Student: The target is a Peptidase A2 domain-containing protein from Bacillota: MKIRLENGLPIVSLRIEYRDKKIELDNVLIDTGSSNTIIDADLAGDVGIEIDPIKGKAKRMYGVGGESELCYEQPVSRLKIDSKILEEFRLQLGITRETYGFDAILGSDYFISQKSIIDYKTYSIK

The starting nanobody, numbered sequentially, is: EVQLVESGGGLVQAGGSLRLSCVASGITLGNKRMAWYRQPPGNERDWVATIRGDKTRYADSVKGRFTVSRDNAKNTLYLQMNSLEPEDTATYYCWDISHFIWGQGTLVTVSS

Predicted complex (target, then binder):
């Protein structure tokens, strides 16, 4: 992934694939200060990730700027982010575009699980 | 204060049709994502259909039989249910992810 700085924030573009569908997300915040990854629920729905009221639960998230929002957290199997397949991932779904203007926020859970390197010298994630 | 109120449930024979309504107050539906879920007796709540803008999606079990729509002038979400089967017997709920709000539900009973 290539990092862009937008108002001092690290932003990436990435592709989400789930089952037979894929979409491109152009406004994704890299946030190692967040323990959890959240995708805008409308965009997640476009690839067929629906809220699962049985396996998931509502959670309150505190985001950029200190405001909170409600999100839904659920397990998602075989979620693909660019070239990385997440076999089982607890994904948060919320209203990040309406609240913060981001399509998604990649949190520490993603980077730890994928053993990623966030490289500000080359502006890339490996 | 955001409220969702479902109506239109009732007893119907197999092969019949019903149209469910979900009237929203305290929010404007507009193009927001709305969904229908159902809870069969003694079972867990399952996804039925989603609408966002002009896009609709359906669970495989209802595809071709159910149609979700909305009327923004009435701030109302609809679920048209055709070719009903006994397995469609459930309490039907509408849902707004933006406010994590469920309605109280409307019971649909399909007799054989």
């Amino acid at each position: 992934m290539k990092i862009r700085l937008e108002n001092g924030l690290p932003i990436v573009s990435l592709r989400i694939e789930y089952r037979d569908k894929k979409i491109e997300l152009d406004n994704v915040l890299i946030d190692t200060g967040s323990s959890n990854t959240i995708i805008d629920a409308d965009l997640a729905g476009d690839v067929g990730i629906e809220i699962d009221p049985i396996k998931g639960k509502a959670k309150r998230m505190y985001g950029v700027g200190g405001e909170s929002e409600l999100c839904y957290e659920q397990p998602v199997s075989r979620l693909k982010i660019d070239s990385k397949i997440l076999e089982e991932f607890r994904l948060q779904l919320g209203i990040t575009r309406e609240t913060y203007g981001f399509d998604a926020i990649l949190g520490s859970d993603y980077f730890i699980s994928q053993k990623s390197i966030i490289d500000y010298k080359t502006y890339s994630i490996k | 204060e955001v409220q969702l109120v479902e109506s239109g449930g009732g007893l119907v024979q197999a092969g019949g049709s019903l149209r469910l309504s979900c009237v929203a107050s305290g929010i404007t539906l507009g193009n927001k994502r709305m969904a229908w879920y159902r809870q069969p007796p003694g079972n867990e709540r399952d996804w039925v259909a989603t609408i966002r803008g002009d896009k609709t999606r359906y669970a495989d079990s209802v595809k071709g039989r159910f149609t979700v729509s909305r009327d923004n002038a009435k701030n109302t979400l609809y679920l048209q249910m055709n070719s009903l089967e006994p397995e469609d017997t459930a309490t039907y709920y509408c849902w707004d992810i933006s406010h994590f709000i469920w309605g109280q539900g409307t019971l649909v009973t399909v007799s054989s």

All structures and effects discussed here come from computation, not from experiment.

What do R33K and K55R do in the first trial?

Tutor: They are predicted to impair binding. In the parent, meaning the best design so far, R33 in CDR1 forms a salt bridge with target D42, and K55 in CDR2 forms one with target D46. Both mutations preserve charge, but the variant cannot be placed reliably, so its contacts offer no explanation.

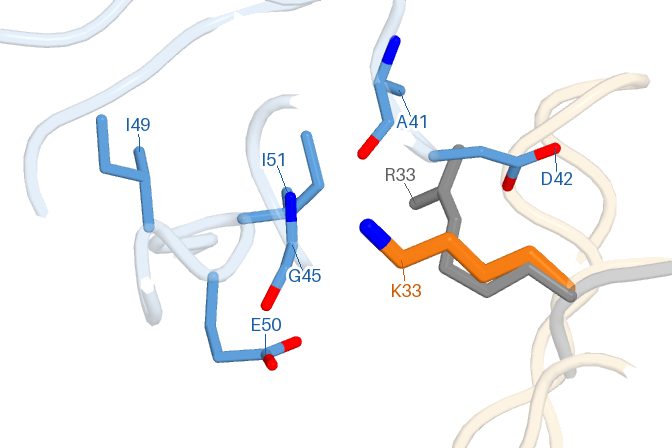
R33K is overlaid on the parent's pose near target A41 and D42, with the old side chain gray, the new one orange and target residues blue. Dashes in these pictures mark polar contacts in a single prediction; the text counts only contacts that most of the models share.

Student: What about R33D with R52Y?

Tutor: This pair is also predicted to impair binding. Binder R33 and CDR2's R52 both touch target D42 in the parent. An aspartate might repel that acid, though there is no dependable pose to confirm it.

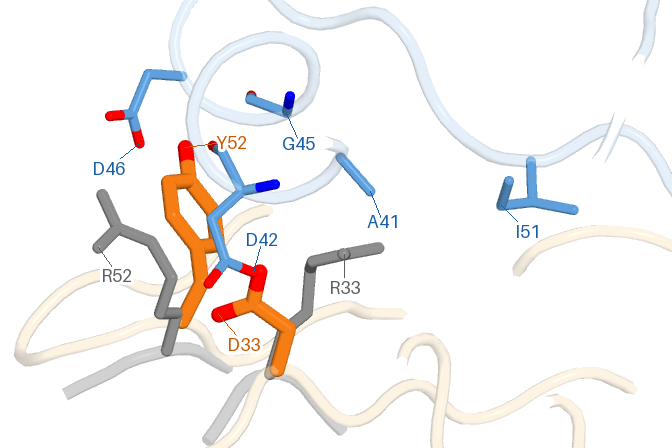
R33D and R52Y are overlaid on the parent's pose near target D42 and D46.

Student: And R33I with R57K?

Tutor: The prediction is impaired binding. In the parent, CDR2's R57 pairs with target E50 and hydrogen-bonds to the backbone of target G45. Isoleucine cannot supply R33's salt bridge, but the variant's placement is uncertain and neither mutation can be blamed alone.

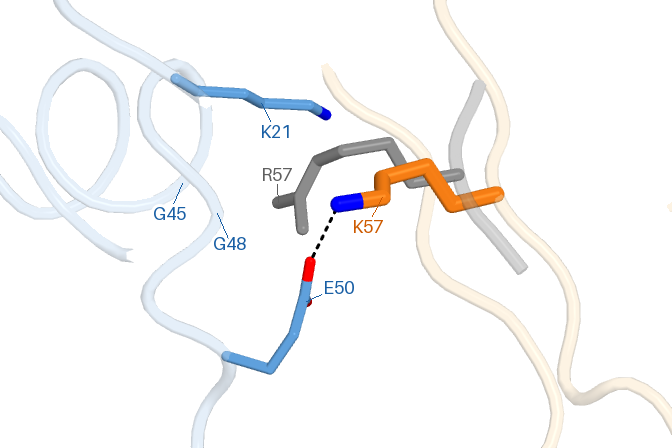
R57K is shown with target G45 and E50.

Student: What happens with I97L and F100M in CDR3?

Tutor: Predicted binding is about the same, so the parent stays. Binder residue 97 shifts from target I51 to A41, while methionine covers the same target residues as phenylalanine: A58, L70, C71 and Y72. One hydrophobic pair seems to stand in for another.

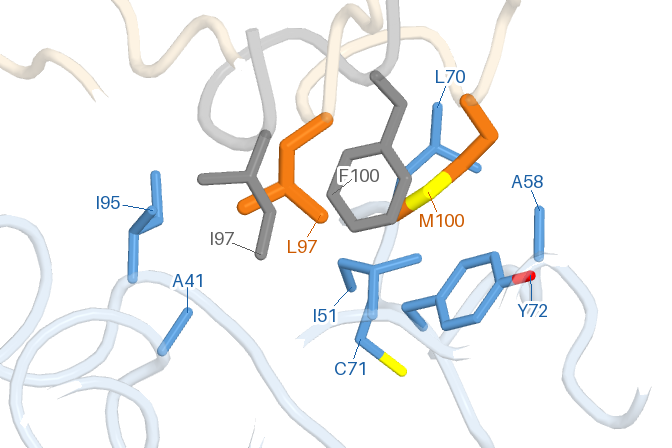
I97L and F100M are shown with target A41, I51, L70 and Y72.

Student: And T50S in CDR2?

Tutor: It leaves predicted binding essentially unchanged and is not kept. Serine retains the hydroxyl and the hydrogen bond to target E50, suggesting that threonine's methyl group matters little.

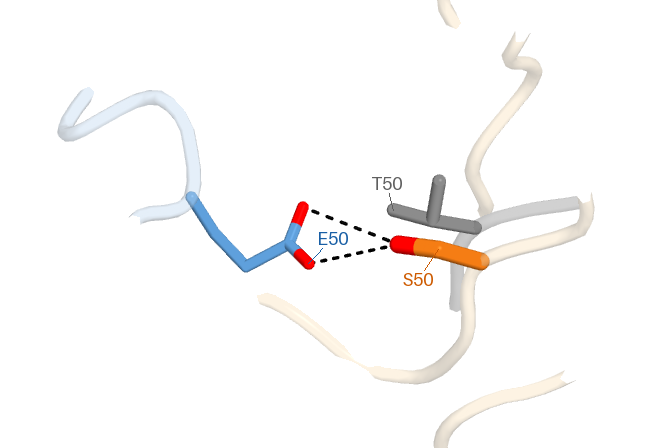
T50S is shown beside target E50.

Student: What comes of I97F with F100N?

Tutor: Together they are predicted to improve binding greatly, and this becomes the parent. Where I97 touched only target I51, F97 reaches target A41, I51, Y72, G94 and I95. N100 gives up target L70 and C71, but both new residues make backbone hydrogen bonds to target Y72. Broader packing and a better-anchored loop may both contribute.

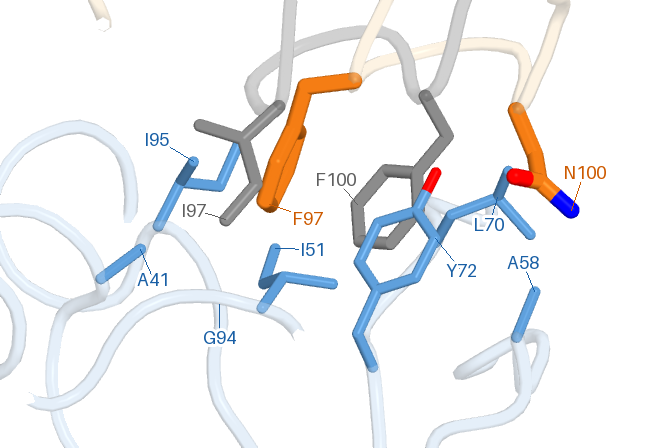
I97F and F100N are shown with target I51, A58, Y72 and I95.

Student: From that parent, what does N100M do?

Tutor: It is predicted to impair binding severely. Methionine regains target L70 and C71, yet binder residues 97 and 100 both lose their backbone hydrogen bonds to target Y72. The extra packing apparently cannot compensate.

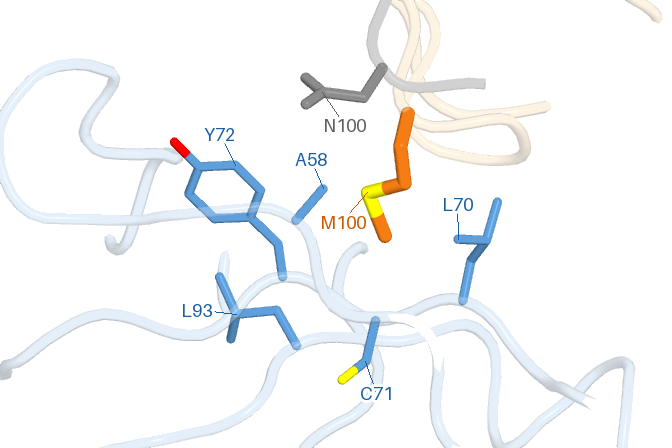
N100M is shown with target A58, L70, C71 and Y72.

Student: How about N100V?

Tutor: A large impairment of binding is predicted here too. Valine rests against target A58, L70 and Y72 but lacks asparagine's backbone bond to Y72. Although that bond uses the main chain, the side chain may influence whether the loop adopts the shape to make it.

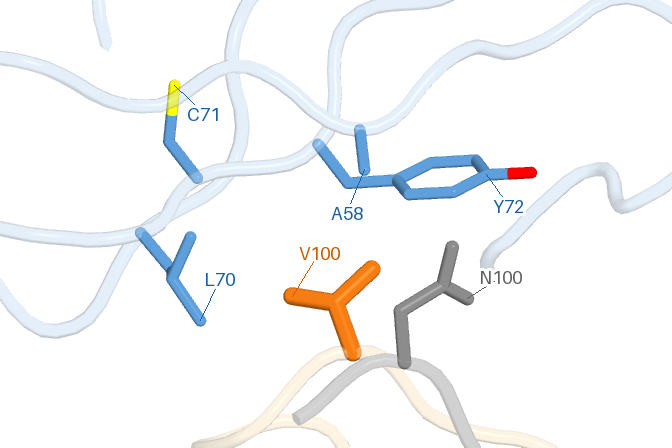
N100V is shown with target A58, L70 and Y72.

Student: What about R33Y with G53R?

Tutor: These are predicted to improve binding, and both are carried forward. Binder residue 33 trades its salt bridge with target D42 for packing against target A41 and I51. In CDR2, residue 53 goes from no stable contact to a salt bridge with target E98. A ring suits the nonpolar patch and arginine suits the acid, but their contributions are not separated.

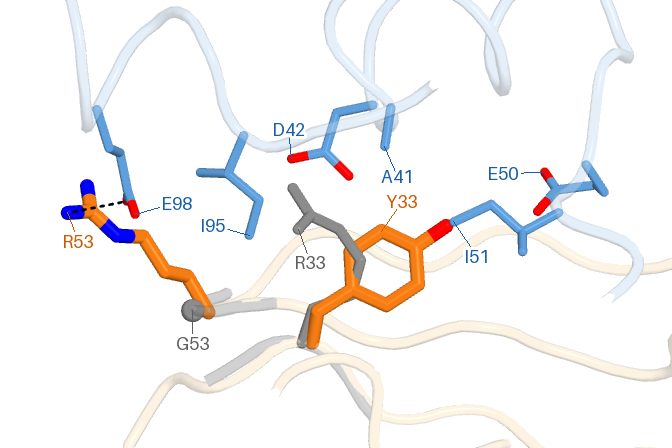
R33Y and G53R are shown with target A41, D42, I51 and E98.

Student: Next, Y33Q and K55Y on the binder?

Tutor: They are predicted to impair binding sharply. Glutamine only grazes target D42 and I51, giving up the ring's packing. Binder residue 55 keeps a hydrogen bond to target D46 but loses the charge pairing. Either loss could matter.

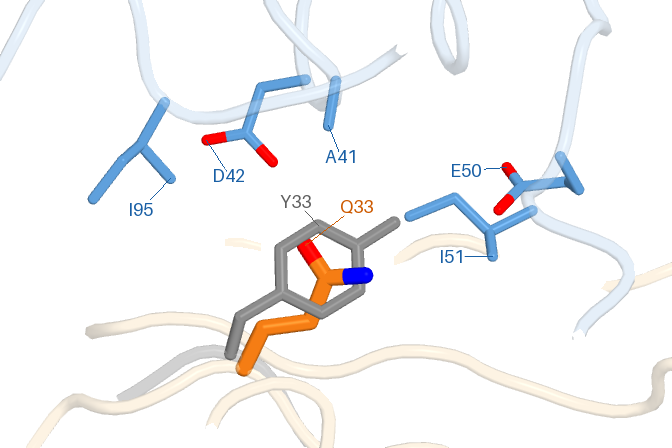
Y33Q is shown with target A41, D42 and I51.

Student: What do R57G and N100Y do?

Tutor: Binding is predicted to be greatly impaired. The parent's R57 bridges target D42 and E50, which glycine cannot do, and tyrosine puts a bulky ring where N100 meets target Y72. Both are plausible costs, but no trustworthy pose emerges for the variant.

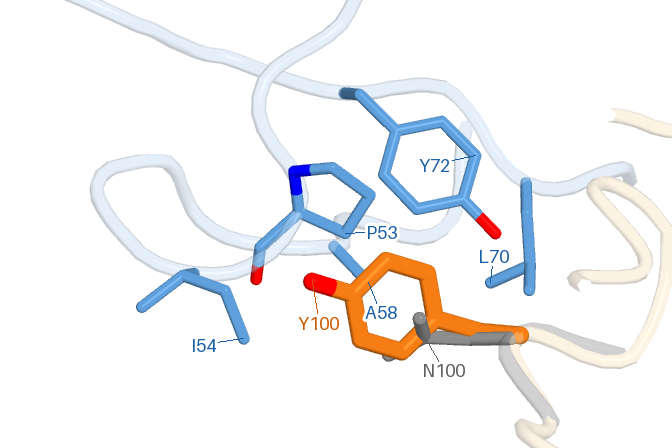
N100Y is overlaid on the parent's pose near target A58, L70 and Y72.

Student: And W95M with H99M in CDR3?

Tutor: This trial is predicted to impair binding heavily. W95 spans target I51, P53 and Y72, whereas methionine reaches only Y72, and binder N100 loses its backbone bond. Binder residue 99 merely brushes target L70 either way, so the missing tryptophan is the likelier cause.

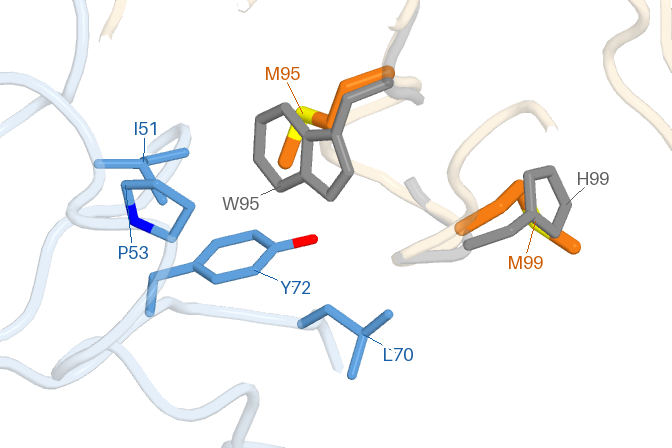
W95M and H99M are shown with target I51, P53, L70 and Y72.

Student: How does R52L with F97T fare?

Tutor: It is predicted to impair binding substantially. In the current parent, R52 forms salt bridges with target D42 and E98, while leucine just leans on D42. T97 keeps its backbone bond to target Y72 but loses target I51, G94 and I95, and binder N100 loses its own bond. Polar contacts and packing thus decline together.

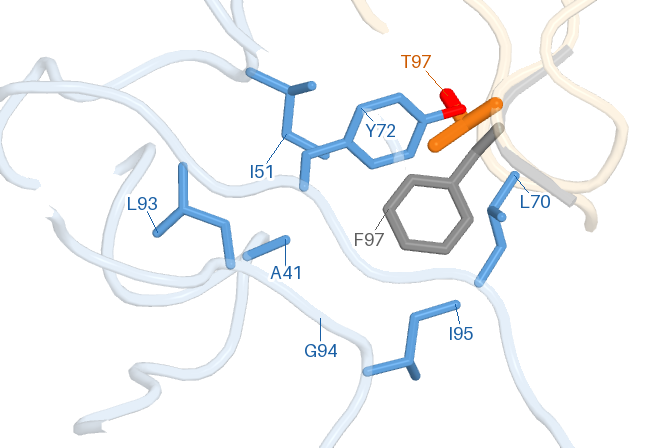
F97T is shown with target I51, Y72, G94 and I95.

Student: What if N100F restores the starting residue?

Tutor: That is predicted to impair binding greatly. Phenylalanine again covers target A58, L70, C71 and Y72, but both backbone bonds to Y72 disappear. This single reversal indicates that asparagine itself matters alongside the binder's F97.

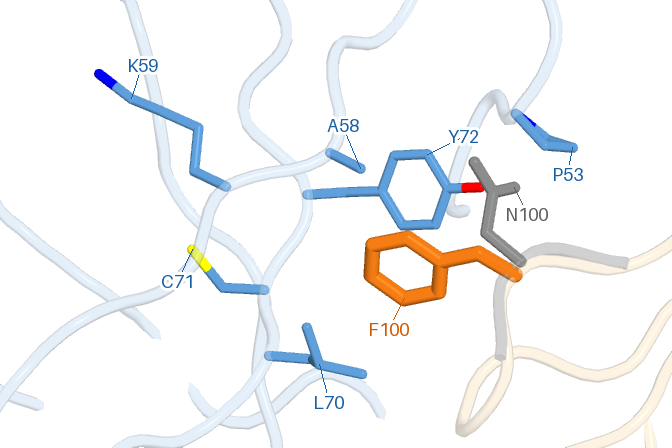
N100F is shown with target A58, L70, C71 and Y72.

Student: And W95I alone?

Tutor: Predicted binding is strongly impaired. Isoleucine keeps target P53 but loses I51 and Y72, and binder F97 slips away from target G94 and I95. The broad tryptophan ring may both cover the target and hold F97 in position.

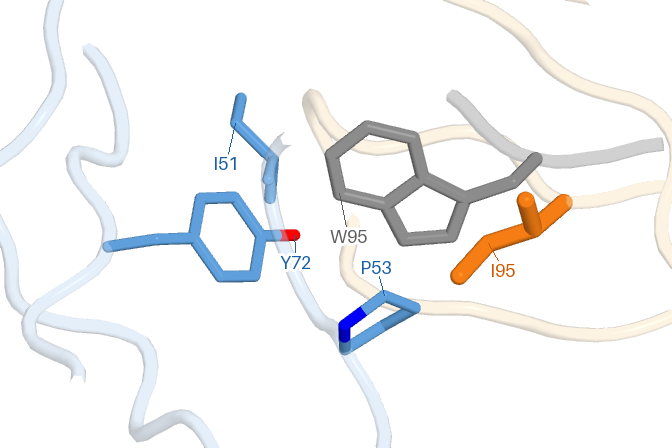
W95I is shown with target I51, P53 and Y72.

Student: What about F97L with N100Q?

Tutor: They are predicted to impair binding, though less drastically. Leucine retains target I51, Y72 and I95 but loses G94 and its backbone bond. Glutamine still hydrogen-bonds to target Y72, though no longer through its backbone. Similar chemistry may preserve part of the fit.

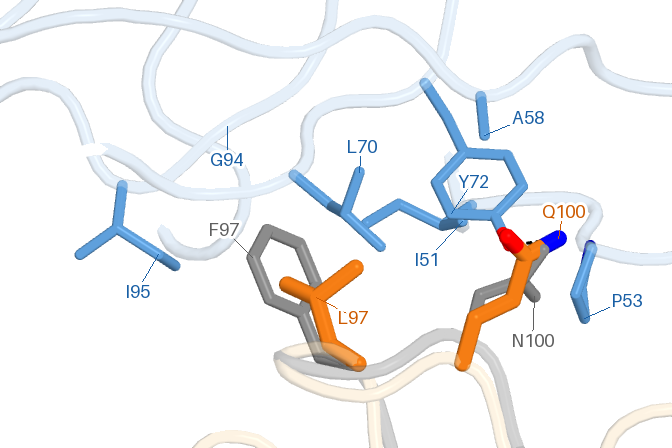
F97L and N100Q are shown with target I51, L70, Y72 and I95.

Student: And F97V by itself?

Tutor: It is predicted to impair binding severely. Valine keeps its backbone bond and touches target I51 and Y72, but falls short of G94 and I95, while binder N100 loses its bond. Being hydrophobic seems insufficient here without the ring's reach.

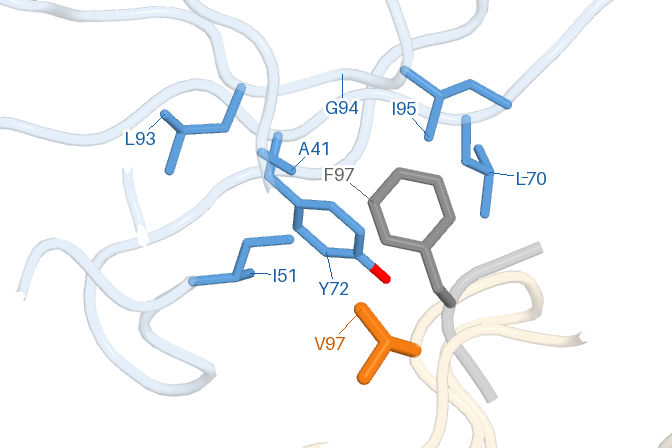
F97V is shown with target I51, Y72, G94 and I95.

Student: What do L29I and G30E do in CDR1?

Tutor: They make no appreciable difference to predicted binding, and the parent stays. Neither position has a lasting contact with the target before or after, which probably explains the tolerance.

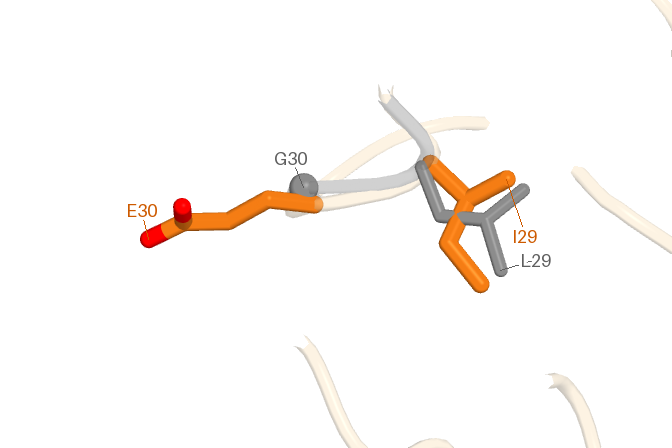
L29I and G30E are shown with no target residue near enough to draw.

Student: What does R52H do?

Tutor: It is predicted to improve binding and is kept. Histidine replaces arginine's salt bridges to target D42 and E98 with hydrogen bonds, packs against both, and gives up target I95. The compact ring may fit better between the acids, though the contacts alone do not settle why it wins.

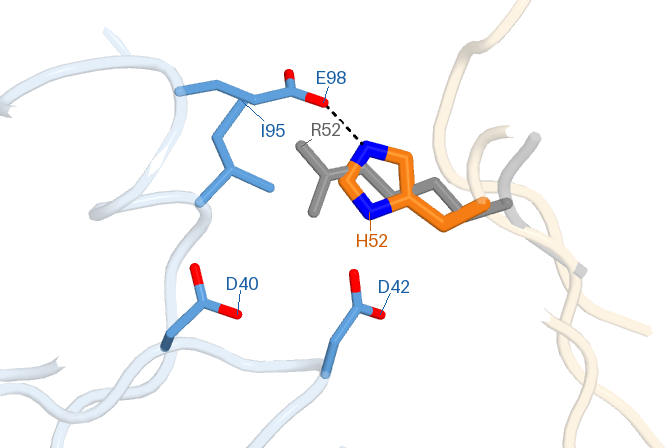
R52H is shown with target D42, I95 and E98.

Student: Which design is best overall?

Tutor: The one carrying R33Y, R52H, G53R, I97F and F100N, which together are predicted to improve binding greatly over the start, with a confidently modelled interface: EVQLVESGGGLVQAGGSLRLSCVASGITLGNKYMAWYRQPPGNERDWVATIHRDKTRYADSVKGRFTVSRDNAKNTLYLQMNSLEPEDTATYYCWDFSHNIWGQGTLVTVSS

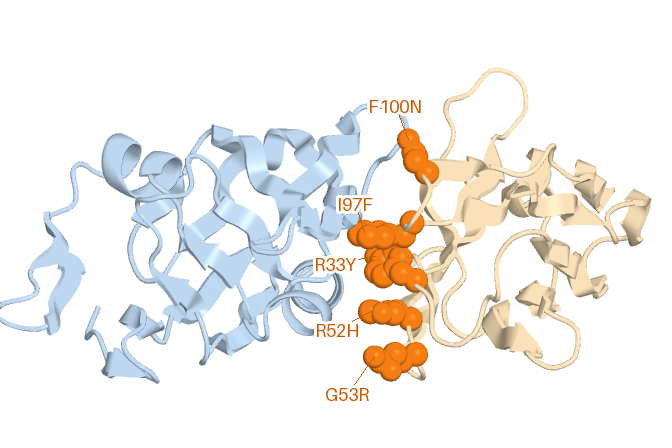
The whole final complex is shown with the target pale blue, the binder pale orange and side chains that differ from the start as orange spheres.

Student: So what does this target want from a binder?

Tutor: The predictions favor large aromatic residues in CDR3: W95 over target I51, P53 and Y72, and F97 extending to target G94 and I95. At binder position 100 they favor asparagine, with residues 97 and 100 both making backbone hydrogen bonds to target Y72.

Around that core, they favor polar or positive partners for the target's acids: H52 for D42 and E98, R53 for E98, K55 for D46, and R57 for D42 and E50. Binder Y33 adds a ring against target A41 and I51. Of these, only H52 is supported by a single mutation. The framework's Y37, W47 and W102 also touch the target stretch from E50 to I54, but are never varied.

The predictions argue against smaller side chains at binder positions 95 and 97 and, less directly, against removing the charges at 55 and 57. With F97 present, they also disfavor hydrophobic replacements for N100, which can touch more of the target while sacrificing backbone hydrogen bonding.